User: The target is a Tsi6 domain-containing protein from Pseudomonas: MKKAIDYIDDAISMTRSRLETGSRDAVYSGLLYNLEFLRNVVLGVEKDKAQLHRLKIFVWPAEDFHRDDPEHSDALAIADHIRDQIARGLKIQLPDGQPPESLSNYR

The starting minibinder is: SSMAKIIAEILAKELGLSEEKKEKVRKLAEEAIKEEGYPEEVDPDDKPFINFVTFNLIASNKELARIWKDN

Co-folded model of the target and the binder:
């Protein structure tokens, strides 16, 4: 059974992979920093959950990013959903091994 | 703003931008930095912070994101 930390680690792994194989170091390094912050909140190492409300996990415009890198985009969307649920103090609902019907349903 | 100048230098190098696009990026970054409340001046050796700001500006500014995507 995949847990919240497992989905966040998947997104981190994909981001590290793009950082290692690409020439866009600043953007992927910044994204990785934000994913590590989220990971630390999930682990209880980072106590300041209020920052999650402004934490950015994906690159705008989202439609273009999904078209070009759908696997990375989907992983980031799941991590962003977890971020939003924690920020709001909601029960975390994970895609039990399957993608959610609509990401807007996690608002 | 030294932050905007450094971000434009980084993006121009990584994306192969013309001097014209580099200056457009600098102006866009300067405005976005003020809007988001980031420091306008930065230690050029603080690469983790510069990268953090660079990503967050691209994630929040449509024009910067388009430049990043198209190159």

All structures and binding outcomes here are computed predictions, with no experiment behind them.

Is the N71E mutant predicted to bind less or more avidly than the starting design?

Expert: About equally avidly, so the start remains the running best. The binder's terminal N71 has a backbone hydrogen bond with target R24, whereas glutamate only grazes that residue. The bond seems dispensable.

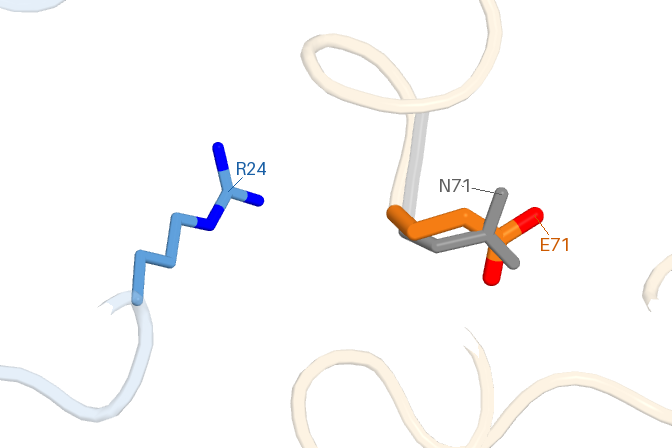
N71E beside target R24, with the old side chain gray, the new one orange and the target's residues blue. Each close-up shows one of several predicted models, with close polar atoms joined by dashes; the text counts only contacts that most of the models share.

User: Does the N51L mutant retain less predicted affinity than the running best?

Expert: Yes, it retains less. N51, in the binder's third helix, rests against target A26 and S29. Leucine yields no reliable bound arrangement, so a poor fit of the greasier side chain is only a possibility.

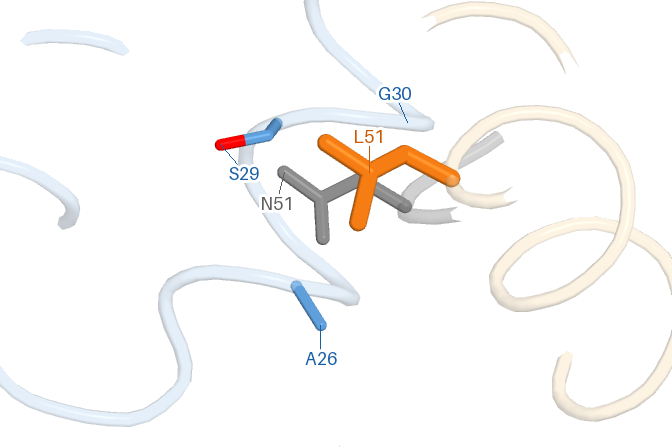
N51L with target A26, S29 and G30.

User: Does modelled binding survive I10Y intact?

Expert: No, it weakens. I10, in the binder's first helix, only brushes target A26. An aromatic ring may be too bulky there, but the mutant's placement is uncertain and the contacts don't settle the cause.

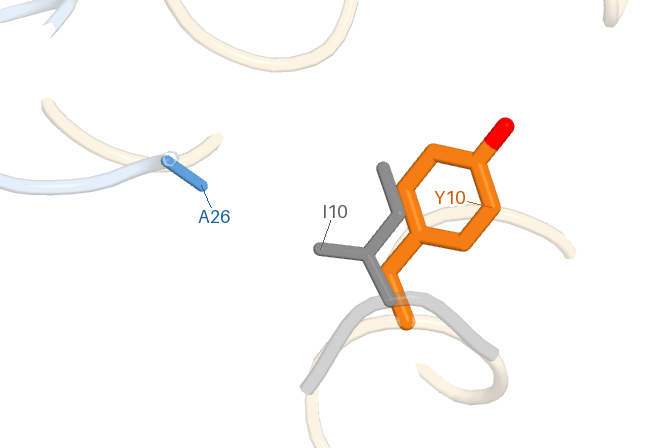
I10Y with target A26.

User: Tell me whether I58K affects predicted binding.

Expert: It seems to: binding weakens sharply. I58, in the binder's third helix, lies at the edge of hydrophobic target residues V27, V59 and W60. The lysine mutant has no dependable pose, plausibly because a charge is costly in such oily surroundings.

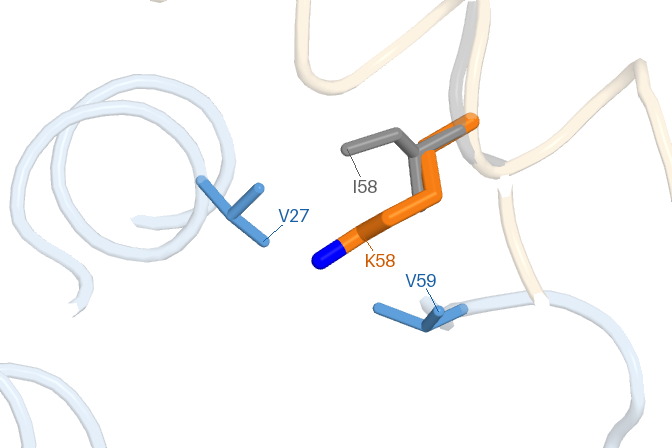
I58K laid onto the earlier design's pose, with target V27 and V59.

User: Say whether W68Q raises predicted binding.

Expert: It doesn't; it lowers it. W68, in the binder's fourth helix, lies against target R24, V27 and V59 and has a backbone hydrogen bond with that arginine. Glutamine leaves the docking uncertain, and probably cannot replace the broad ring surface.

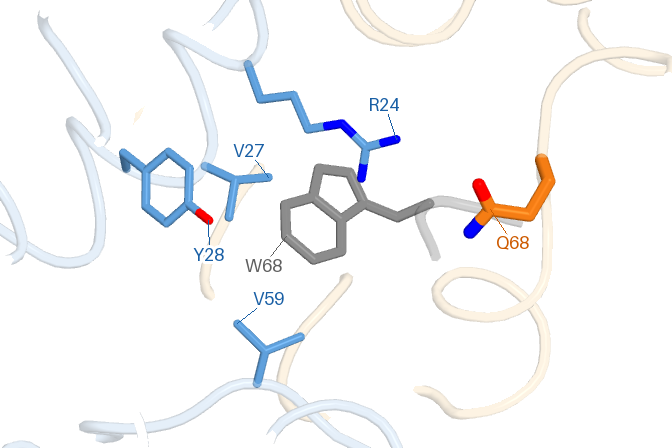
W68Q laid onto the earlier design's pose, with target R24, V27, Y28 and V59.

User: Does I58V reduce the binder's computed affinity?

Expert: No, it raises it, and this mutant becomes the running best. Where isoleucine only skims target V27, V59 and W60, valine settles against V27. Binder E14 gains a backbone hydrogen bond with target S23, while binder N56 loses its bond to target N34. A smaller side chain that stays hydrophobic may let the helix seat better.

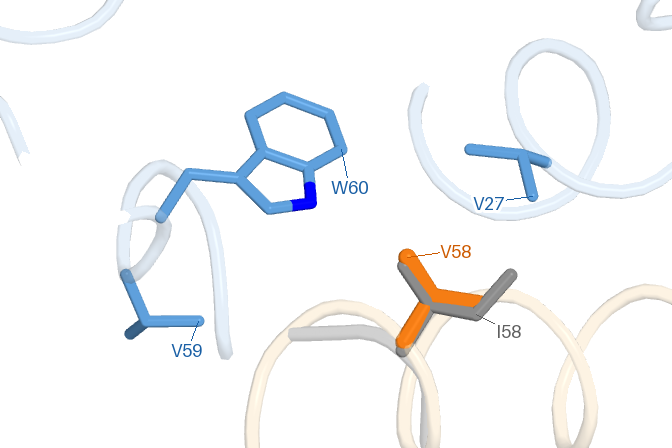
I58V with target V27, V59 and W60.

User: Is the N51A mutant expected to bind less or more avidly than the running best?

Expert: Far less avidly. Binder N51 contacts target A26 and S29, and with alanine no trustworthy complex emerges. Since leucine also loses ground, the site seems to prefer asparagine's shape or polarity.

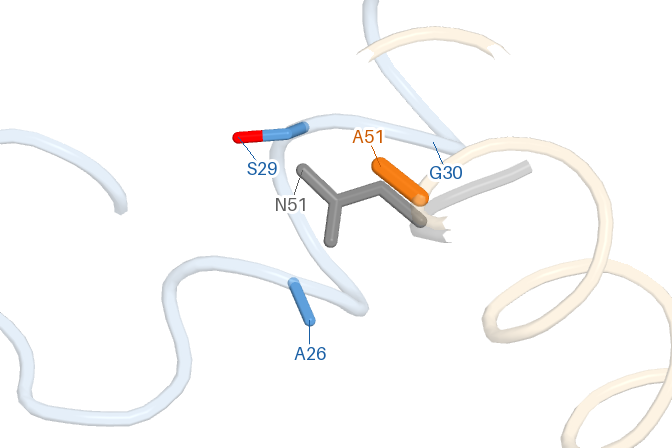
N51A with target A26, S29 and G30.

User: Does the L11K mutant retain less predicted affinity?

Expert: Yes, much less. L11, in the binder's first helix, hardly reaches target V27, and the mutant cannot be placed with confidence. So faint a contact doesn't explain the loss; lysine may instead disturb the binder's own packing.

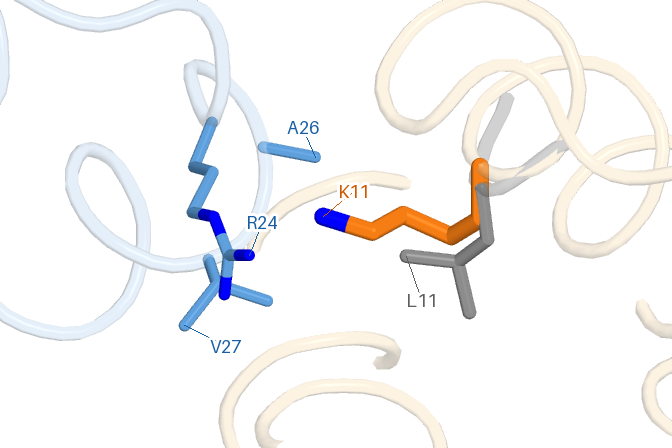
L11K laid onto the earlier design's pose, with target R24, A26 and V27.

User: Does modelled binding survive E14D intact?

Expert: No, it weakens. E14, in the binder's first helix, lies along target R24 and D25 and hydrogen bonds to the backbone of D25 and A26. Aspartate keeps those bonds but loses the packing on target D25 and the backbone bond with target S23. Binder N56 and N71 also lose contacts with target K56 and R24, respectively. With charge unchanged, shorter reach is the likely cause.

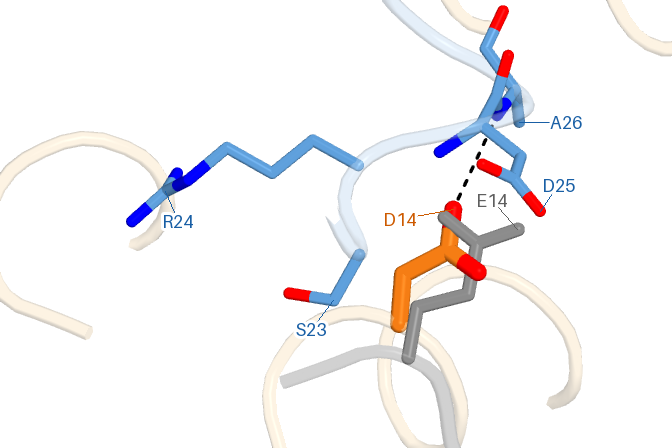
E14D with target S23, R24, D25 and A26.

User: Tell me whether A65Y affects predicted binding.

Expert: It seems to: binding improves greatly, and A65Y joins I58V in the running best. A65, in the binder's fourth helix, scarcely meets target W60 and P61. Tyrosine spreads over target P61, D64 and F65 and hydrogen bonds to D68, apparently filling unused space.

Nearby, binder R66 takes over from K69 in a salt bridge with target D68, and binder K69 gains a backbone bond with target R24. Binder E14 loses its bond with target S23, and binder S60 its contact with target K56.

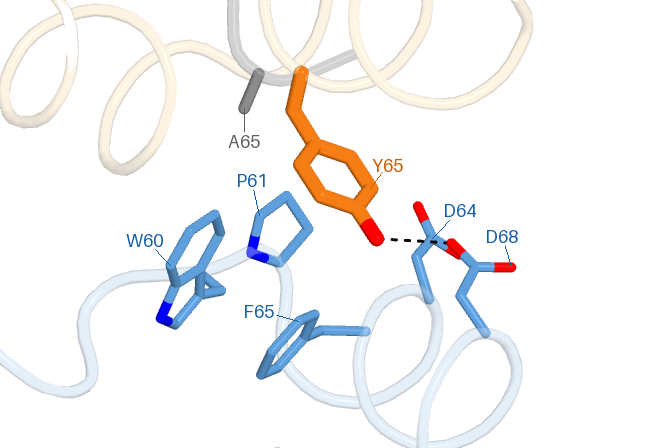
A65Y with target W60, P61, D64, F65 and D68.

User: Say whether E14Y raises computed binding.

Expert: It doesn't; it lowers it steeply, leaving no convincing pose. Binder E14 bonds to the backbone of target D25 and A26 at the start of a helix, where exposed amides typically welcome a carboxylate. A bulky, neutral tyrosine probably cannot cap that helix in the same way.

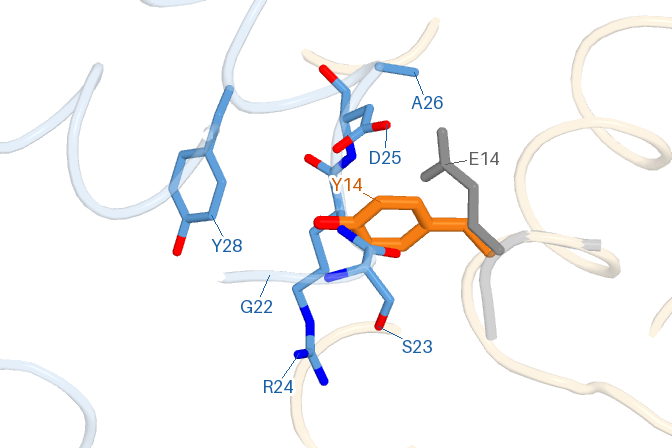
E14Y laid onto the earlier design's pose, with target S23, R24, D25 and A26.

User: Does K69L reduce predicted affinity?

Expert: Yes, it reduces it. At this site in the binder's fourth helix, leucine keeps the backbone bond with target R24 and the packing on D68, and adds contact with D64. However, target D68 loses its hydrogen bond with binder Y65 and its salt bridge with binder R66. Despite gains elsewhere, this acidic patch seems better served by lysine.

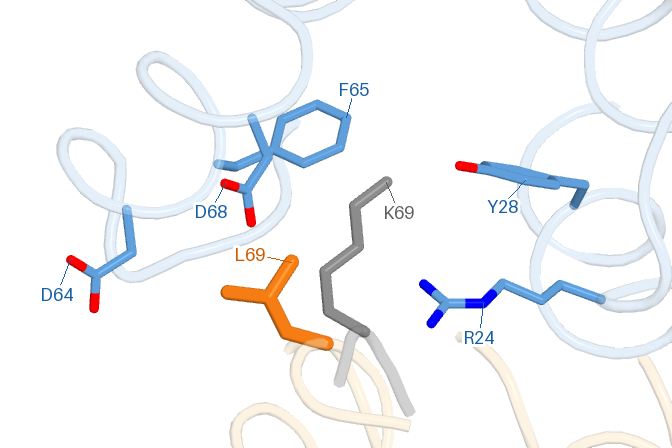
K69L with target R24, D64, F65 and D68.

User: Is the F55Y mutant predicted to bind less or more avidly?

Expert: About equally avidly, so the running best keeps F55. This ring in the binder's third helix sits against target V27, G30, L31 and K56. Tyrosine preserves those contacts, reaches target W60 and hydrogen bonds to the backbone of K56 and I57. The cost of stripping water from its hydroxyl may cancel the benefit.

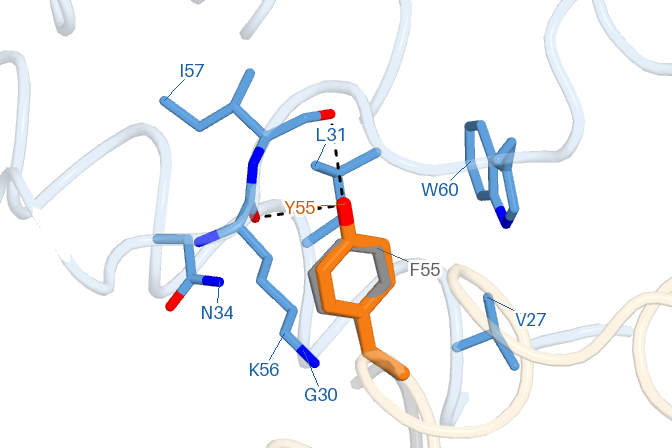
F55Y with target V27, G30, L31, K56, I57 and W60.

User: Does the W68Y mutant retain less computed affinity?

Expert: Yes, far less. Tyrosine still meets target R24 and V27, but trades Y28 for W60. Neighboring bonds shift too: binder Y65 switches from target D68 to D64, and binder K69 replaces R66 in the salt bridge with target D68. As glutamine also falls short, tryptophan's large double ring seems to matter.

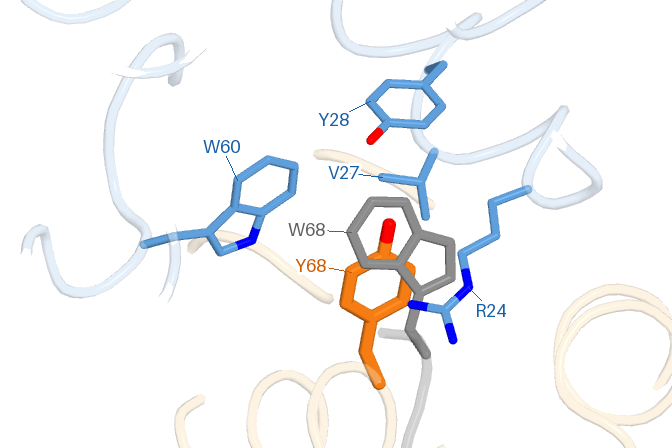
W68Y with target R24, V27, Y28 and W60.

User: Does predicted binding survive F55I intact?

Expert: No, it weakens greatly. Isoleucine keeps contact with target V27, G30 and L31 but misses K56. Binder N51 and T54 also lose their packing on target S29 and A26, respectively. Given that tyrosine is tolerated, the site appears to need a flat aromatic ring.

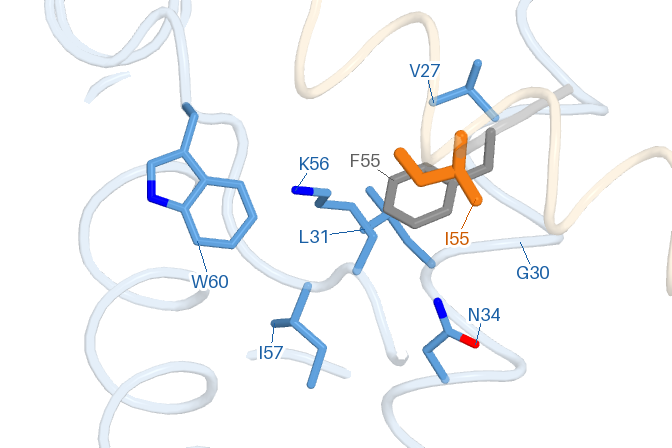
F55I with target V27, G30, L31 and K56.

User: Tell me whether M3L and F52Q together affect modelled binding.

Expert: They seem to: binding improves greatly, and both replacements enter the running best. F52, in the binder's third helix, only skims target G30, Y33 and N34, whereas glutamine lies against Y33 and hydrogen bonds to N34, a natural partner for its amide. Binder P48 now meets target Y33, and binder N56 regains its bond to target N34.

Position 3, in the binder's first helix, has no lasting target contact with either side chain. The contacts point toward F52Q, but neither replacement appears alone, so the credit stays with the pair.

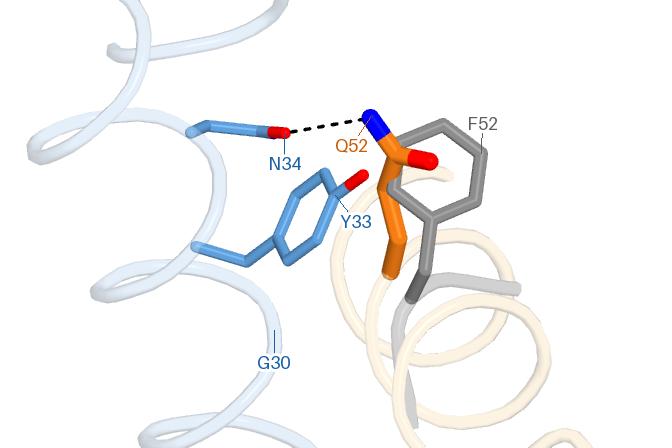
F52Q with target G30, Y33 and N34.

User: Say whether T54Y raises predicted binding.

Expert: It doesn't; it lowers it sharply. T54, in the binder's third helix, rests on target A26. Tyrosine also reaches target V27, and packing around target W60 grows. Yet binder V58 loses target V27, binder E14 stops packing against target D25, and binder A59 loses its backbone bond with target W60. The large ring may push its neighbors out of place.

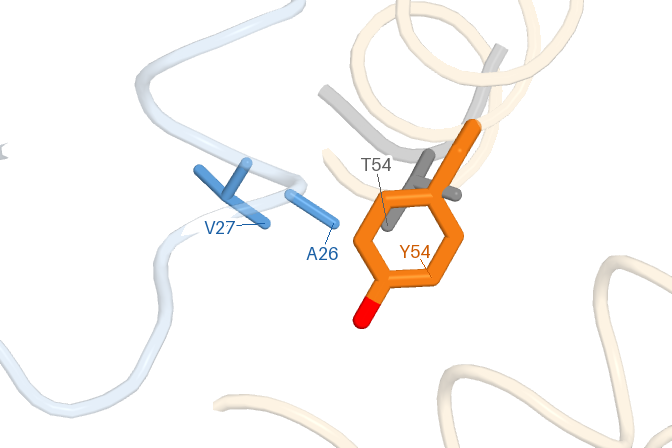
T54Y with target A26 and V27.

User: Does A59G reduce expected affinity?

Expert: No, it leaves it about as is, and the running best keeps alanine. A59, in the binder's third helix, touches target V59 and bonds backbone to backbone with W60. Glycine makes only glancing contact, but binder F55 and Y65 gain packing on target W60, which may compensate.

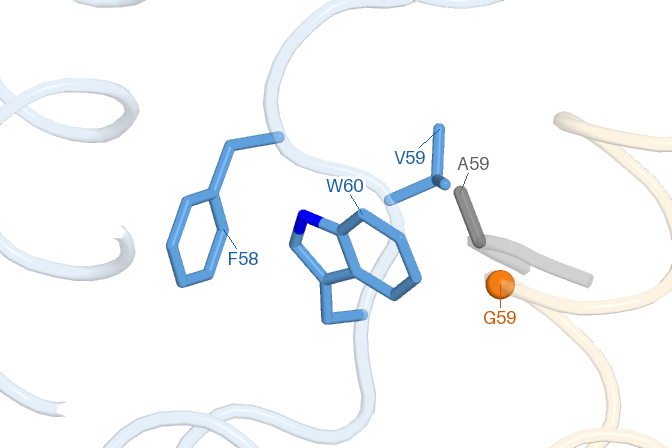
A59G with target F58, V59 and W60.

User: Is the mutant with L11V and E14A predicted to bind less or more avidly?

Expert: Far less avidly. In the binder, V11 loses leucine's faint contact with target V27. Binder A14 has a backbone bond with target S23, but lacks glutamate's packing on R24 and D25 and its bonds to D25 and A26. Losing that helix cap fits the drop, though the effects of the two replacements cannot be separated.

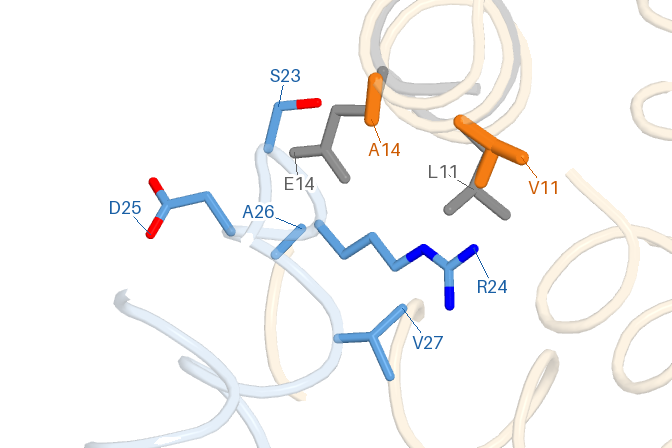
L11V and E14A with target S23, R24, D25, A26 and V27.

User: Which design is best overall?

Expert: The one carrying M3L, F52Q, I58V and A65Y, which has a confidently modelled interface and is predicted to bind far better than the start: SSLAKIIAEILAKELGLSEEKKEKVRKLAEEAIKEEGYPEEVDPDDKPFINQVTFNLVASNKELYRIWKDN

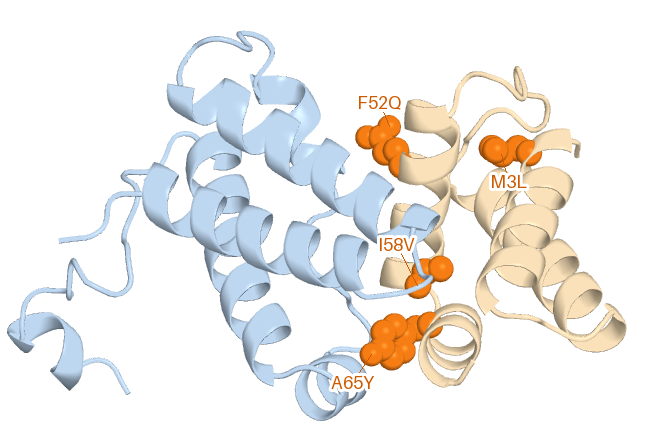
The whole final complex, with the target pale blue, the binder pale orange and the side chains that differ from the start as orange spheres.

User: What does this target want from a binder?

Expert: The predictions favor aromatic anchors on the binder: phenylalanine or tyrosine at 55 against target V27, G30, L31 and K56; tryptophan at 68 against target R24, V27 and Y28; and tyrosine at 65 across target P61, D64 and F65.

Around them, they favor well-matched polar residues: glutamate at binder position 14 to reach the backbone of target D25 and A26, asparagine at 51 beside target A26 and S29, and lysine at 69, with binder R66, by the target's acidic D64 and D68. Glutamine at binder position 52, facing target Y33 and N34, is favored together with leucine at 3. Near target A26 and V27, compact side chains fare best, with threonine at binder position 54 and valine at 58.

The predictions argue against bulky rings at binder positions 10, 14 and 54, lysine at 11 or 58, nonpolar replacements at 51 or 69, and smaller side chains at 14, 55 or 68.